The target was the chaperone NapD from Coriobacteriia.

Target sequence: MSDENLSMNDEPVVISSLVVETVSGKTAAVAADLAAREGVEVHETQGHKLVVTIEAATTGASHAVASGFAAVPGVTGVNLVYCNFEDEFAGR

Starting minibinder sequence: SNLVEMFISYFEQGNGKGALQVLRRMSEEEIEEAIETYREKFRSGKVSRRKLLKFERFVGALVALLS

Predicted complex (target, then binder):
Amino acid sequence: MSDENLSMNDEPVVISSLVVETVSGKTAAVAADLAAREGVEVHETQGHKLVVTIEAATTGASHAVASGFAAVPGVTGVNLVYCNFEDEFAGR
Amino acid sequence: SNLVEMFISYFEQGNGKGALQVLRRMSEEEIEEAIETYREKFRSGKVSRRKLLKFERFVGALVALLS
Repeated sequence: MSDENLSMNDEPVVISSLVVETVSGKTAAVAADLAAREGVEVHETQGHKLVVTIEAATTGASHAVASGFAAVPGVTGVNLVYCNFEDEFAGR
Repeated sequence: SNLVEMFISYFEQGNGKGALQVLRRMSEEEIEEAIETYREKFRSGKVSRRKLLKFERFVGALVALLS
């Protein structure tokens, strides 16, 4: 079963994104911790910041996963970014 | 545009550092073009809805990271 199949065999999917900030020297350890979590993908981008996506069945489940990130040793910021790019530029 | 193609390529490779480097050079109009290009890929069946959502969330997160 492909991870890209969002239909009949899986619950509805919500994909959220975040910027996670870390203490210098702990970025890789934080990335490894978060990447091991269900539904979580991590992208190292620059400095002490990670771009993180969370795949969850609902927005509430996504927020619950994100709420656990602040307790990870080395995390200094968790900034939920949920952006419909057209709506952001259009002003809604 | 060349930057739009490069950005999408880095995203598809899973290369967040490369994607960020290209994004720093992109205008607002080029960012919008990248989103629309990926939406057209979805509408033509070349990428799944899940992949489109991941792309849009990735772009939003990178823009937020730079702000």

Every structure and binding outcome described here was predicted rather than measured.

The first round changed binder lysine 51 to arginine, and the variant was predicted to bind about as well as the starting design. The lysine, on helix 4, had no steady partner, whereas arginine formed a salt bridge with target Glu41. The added charge pair brought no clear benefit, and the swap was dropped.

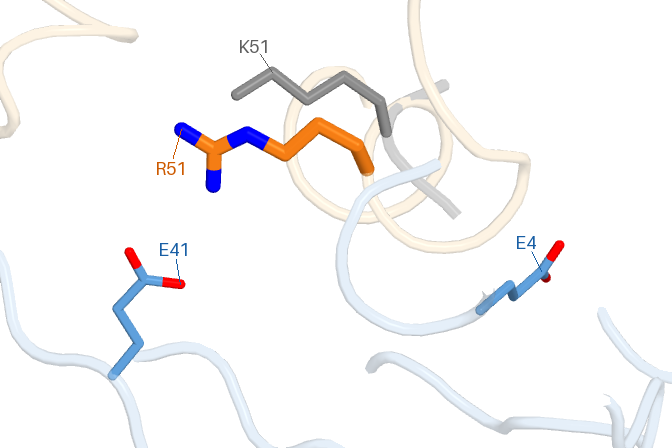
Binder lysine 51 to arginine, with the old side chain in gray, the new one in orange, and target Glu4 and Glu41 in blue. Each close-up shows one of several predicted models, with close polar atoms joined by dashes; the discussion ignores those that don't recur across predictions.

The second round changed arginine 50 to lysine, and predicted affinity went up. Both side chains formed a salt bridge with target Glu55, but lysine also lay against target Val13, which suggested that its slimmer tip fitted this spot better. The variant became the parent sequence.

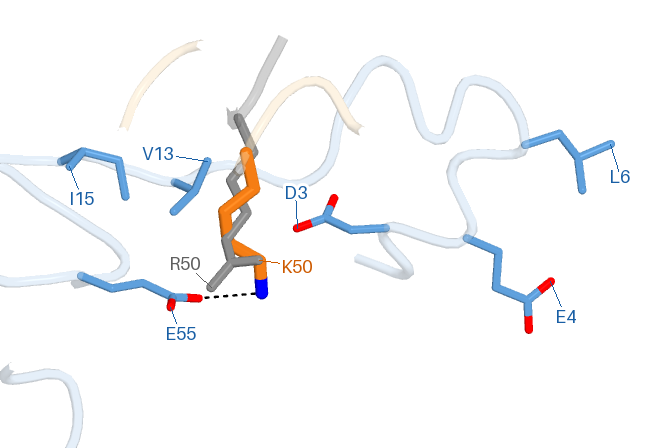
Binder arginine 50 to lysine, near target Val13, Ile15 and Glu55.

The third round combined lysine 17 to histidine, leucine 20 to phenylalanine and arginine 57 to alanine, and computed affinity came out far ahead of the parent sequence. On binder helix 2, His17 hydrogen-bonded to target Glu44, and Phe20 rested against target Glu44 and Gln46. On helix 4, Ala57 gave up arginine's contacts with target Ile15, kept the backbone hydrogen bond to Ser17 and met Tyr82.

The binder settled differently, bringing its Glu56 to target Tyr82 and its Leu53 to target Asn84. A small residue at 57 may have let the helix sit better on the target's strands, although no swap could be credited alone. All three were carried forward.

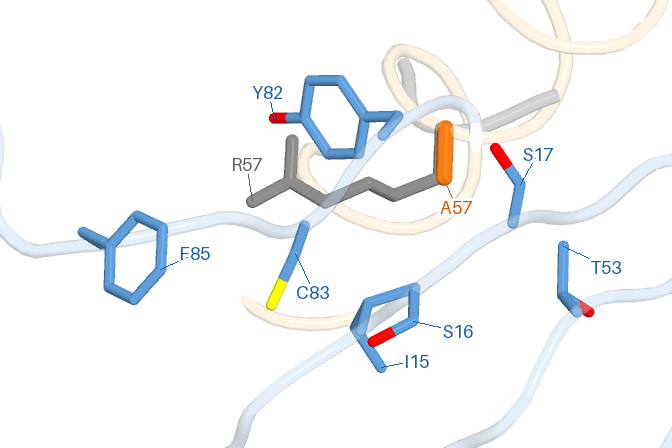
Binder arginine 57 to alanine, near target Ile15, Ser17 and Tyr82.

In the fourth round, leucine 53 to methionine seemed unfavorable to predicted binding. Methionine kept leucine's contacts with target Ile15 and Asn84 and added Val13 and Phe85, while binder Lys50 lost touch with that same valine. The longer, more flexible chain perhaps reached further at the expense of fit. Leucine stayed.

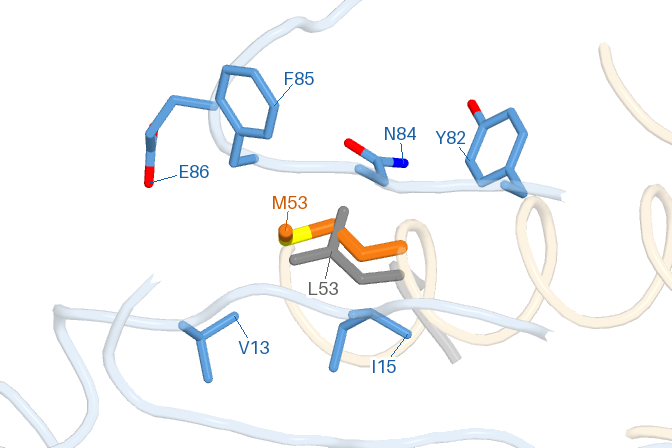
Binder leucine 53 to methionine, near target Val13, Ile15, Asn84 and Phe85.

The fifth round brought phenylalanine 20 to serine, glycine 45 to isoleucine and arginine 49 to tyrosine: modelled binding went down. Ser20 offered target Glu44 and Gln46 hydrogen bonds in place of an aromatic face. Binder Tyr49 only grazed target Asn84, where arginine had paired with Glu86, and binder loop position 45 had no steady partner either way. Losing the ring or the charge pair could have explained the decline, and none of the swaps was kept.

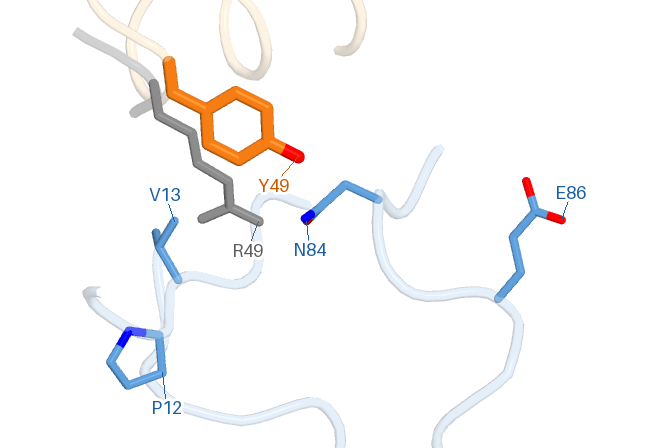
Binder arginine 49 to tyrosine, near target Asn84 and Glu86.

The sixth round paired leucine 23 to phenylalanine with glycine 60 to alanine, giving a stronger predicted binder than the parent sequence. Position 23 made no lasting target contact before or after. Gly60 had merely brushed target Val81, whereas Ala60 packed against Tyr82, and binder Phe58 regained target Val51. Alanine may have both filled a small gap and steadied the helix, though an indirect contribution from Phe23 remained possible. Both swaps entered the parent sequence.

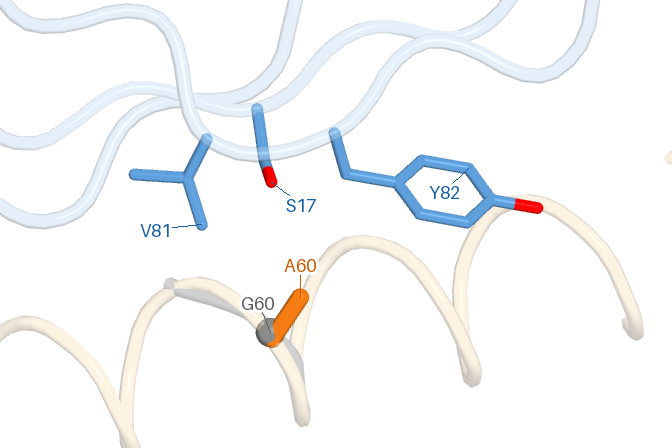
Binder glycine 60 to alanine, near target Ser17, Val81 and Tyr82.

With histidine 17 to arginine and leucine 53 to phenylalanine in the seventh round, predicted affinity fell steeply. Arg17 formed a salt bridge with target Glu44, and Phe53 met the same target residues as leucine, but binder Leu62 and Leu65 both lost target Val51. The bulkier side chains may have disturbed packing further along helix 4. The pair was discarded.

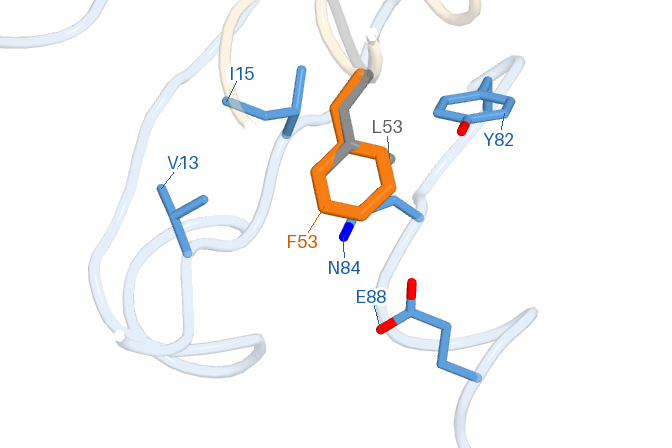
Binder leucine 53 to phenylalanine, near target Ile15 and Asn84.

The eighth round changed lysine 54 to valine, and computed affinity came out about even with the parent sequence. Valine preserved the packing against target Ile15 while giving up salt bridges to Glu41 and Glu55. Those bridges apparently added little on balance, as often happens when water competes for charged groups. The parent sequence kept lysine.

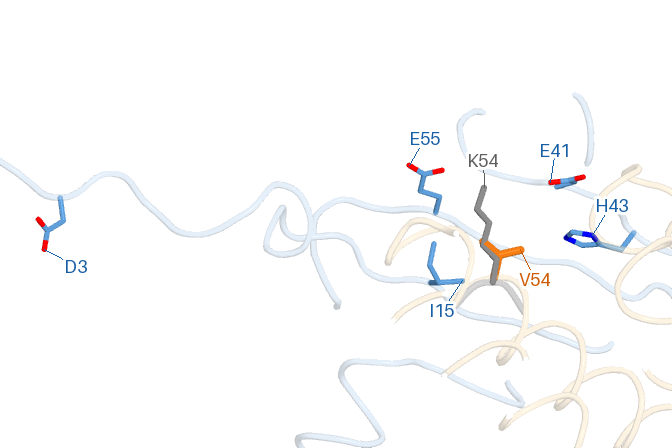
Binder lysine 54 to valine, near target Ile15, Glu41 and Glu55.

In the ninth round, phenylalanine 20 to arginine with leucine 53 to serine appeared strongly unfavorable to predicted binding. Arg20 added a salt bridge to target Glu44, and Ser53 a hydrogen bond to target Asn84, while binder Leu62 lost target Val51. The polar gains probably could not replace the nonpolar surface of a ring and a leucine, and neither swap was retained.

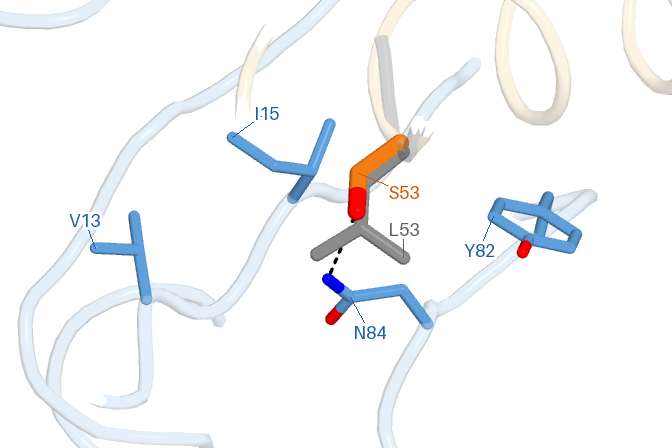
Binder leucine 53 to serine, near target Ile15 and Asn84.

The tenth round introduced histidine 17 to lysine, leucine 53 to glutamine and alanine 57 to leucine: modelled binding dropped sharply. Lys17 bonded to target Glu44 through the backbone, Gln53 lost target Asn84, and Leu57 spread across target Ile15, Ser16, Tyr82 and Asn84. The binder moved, and its Glu56 parted from target Tyr82, consistent with extra bulk at 57 displacing the helix. The parent sequence stood.

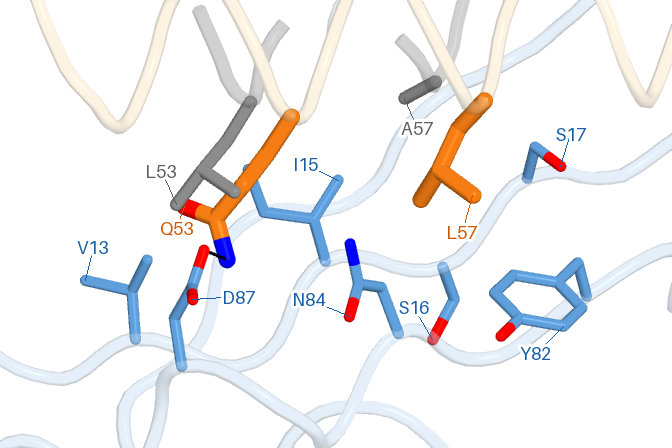
Binder alanine 57 to leucine and leucine 53 to glutamine, near target Ile15, Ser16, Tyr82 and Asn84.

The eleventh round joined glycine 16 to methionine, leucine 53 to isoleucine and leucine 65 to isoleucine, yielding a much weaker predicted binder than the parent sequence. Met16 leaned on target His43, which glycine had only skimmed. Both isoleucines kept their leucines' partners, and Ile65 added target Val19. However, binder His17 no longer packed against target Glu44, nor binder Leu62 against target Val51. The contacts did not single out a cause, and all three swaps were set aside.

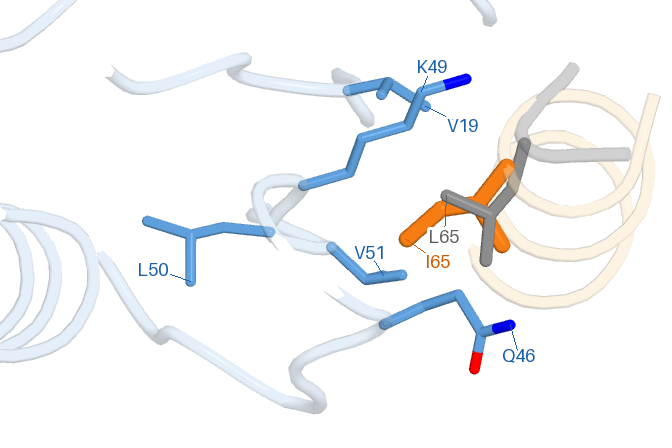
Binder leucine 65 to isoleucine, near target Val19, Gln46, Lys49 and Val51.

The twelfth round changed histidine 17 to arginine and lysine 50 to arginine, and predicted affinity declined. Arg17 traded a hydrogen bond with target Glu44 for a salt bridge. Arg50 still paired with target Glu55, but binder Lys54 lost its own bridge to that residue. The result agreed with the earlier preference for lysine at 50, though Arg17 may have shared the cost. Neither swap was kept.

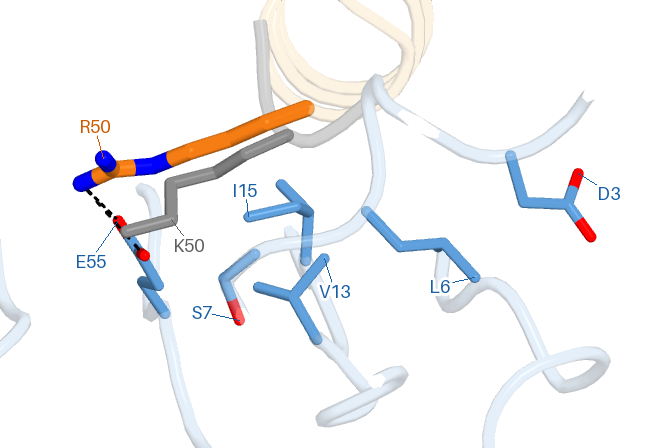
Binder lysine 50 to arginine, near target Val13, Ile15 and Glu55.

The thirteenth round repeated lysine 51 to arginine, and computed affinity came out roughly level with the parent sequence. Lysine had scarcely reached target Glu4, and arginine found no steady partner, so this position seemed peripheral to recognition. Lysine remained.

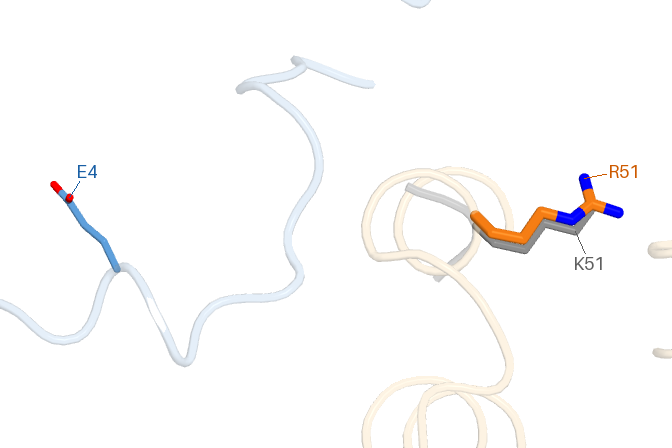
Binder lysine 51 to arginine, with target Glu4.

In the fourteenth round, leucine 53 to arginine with alanine 57 to lysine looked highly unfavorable to predicted binding. Arg53 lost target Asn84, and Lys57 exchanged target Tyr82 for Ile15 and Cys83. The binder shifted, and its His17 and Phe20 both left target Glu44. Long, charged chains were probably ill suited to the nonpolar surface around target Ile15, and the variant was dropped.

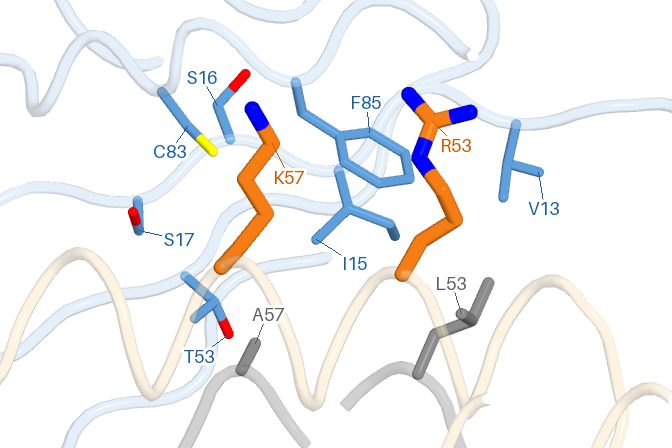
Binder alanine 57 to lysine and leucine 53 to arginine, near target Ile15, Ser17 and Cys83.

The fifteenth round combined alanine 57 to leucine, phenylalanine 58 to leucine and alanine 64 to glutamine: expected binding fell far below that of the parent sequence. Beforehand, Ala57 had met target Ser17 and Tyr82, Phe58 had covered target His43 and Val51, and Ala64 had touched target Val81. The variant could not be placed reliably on the target, so there were no new contacts to interpret, and it was not carried forward.

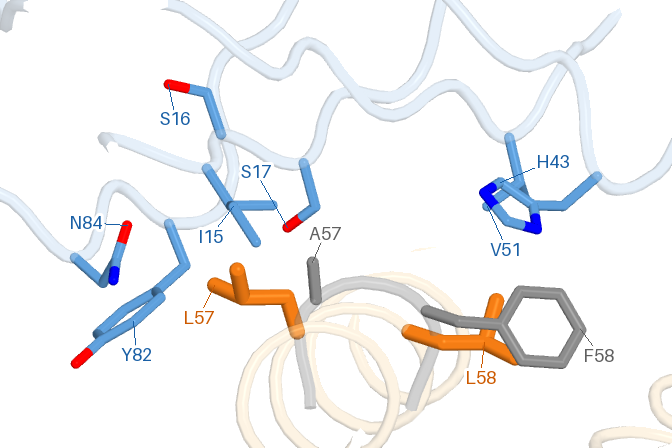
Binder alanine 57 to leucine and phenylalanine 58 to leucine, with target Ser17, His43, Val51 and Tyr82.

The sixteenth round paired lysine 50 to arginine with alanine 57 to histidine, and the variant was predicted to be a far weaker binder than the parent sequence. Arg50 kept the bridge to target Glu55, and His57 hydrogen-bonded to target Ser17, Glu86 and the Ile15 backbone. Yet the binder was repositioned: its Leu53 lost both partners, and its Glu56 lost the hydrogen bond to target Tyr82. The new bonds apparently did not repay that displacement, and both swaps were rejected.

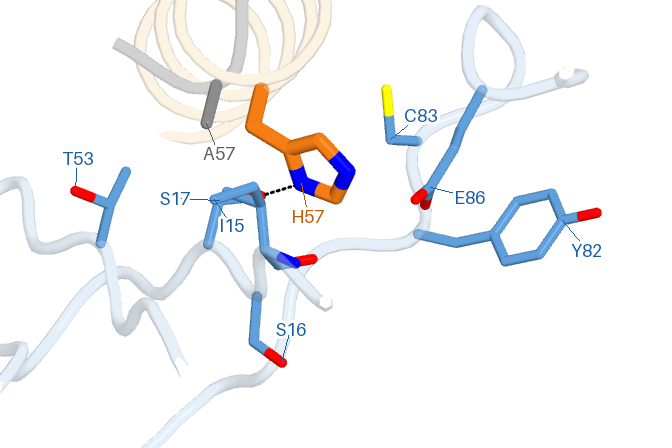
Binder alanine 57 to histidine, near target Ile15, Ser17, Cys83 and Glu86.

The best design overall came from the sixth round and was predicted to bind far better than the start, with a confidently modelled interface. It carried lysine 17 to histidine, leucine 20 to phenylalanine, leucine 23 to phenylalanine, arginine 50 to lysine, arginine 57 to alanine and glycine 60 to alanine.

Final sequence: SNLVEMFISYFEQGNGHGAFQVFRRMSEEEIEEAIETYREKFRSGKVSRKKLLKFEAFVAALVALLS

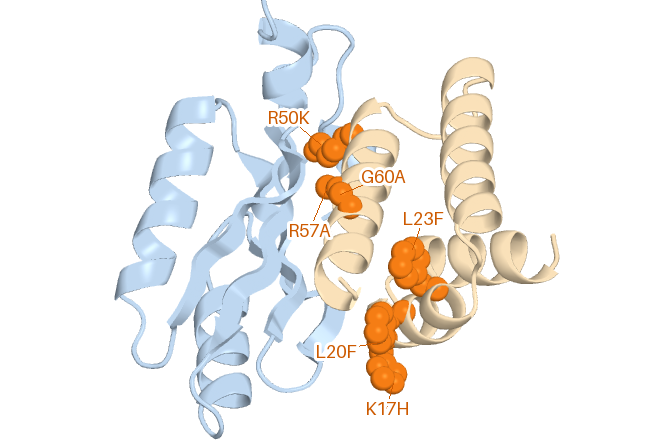
The final complex, with the target in pale blue, the binder in pale orange and the side chains that differ from the start as orange spheres.

The predictions favored a binder that laid helix 4 along the target's strands, with small side chains facing target Val81 and Tyr82: alanine at 57, 60 and 64. Larger nonpolar residues flanked them, with Leu53 on target Ile15 and Asn84, and binder Phe58, Leu62 and Leu65 around target Val51. Lysine was preferred to arginine at 50, opposite target Glu55, and binder Glu56 supplied a hydrogen bond to target Tyr82. On helix 2, the favored pair was a hydrogen-bonding histidine at 17, against target Glu44, and an aromatic ring at 20, against target Glu44 and Gln46. Binder positions 51 and 54 tolerated the swaps tried.

The predictions argued most consistently against replacing Leu53 or enlarging Ala57, although among those swaps only methionine at 53 was tested alone. They also gave no support to adding salt bridges or hydrogen bonds at the expense of close nonpolar packing.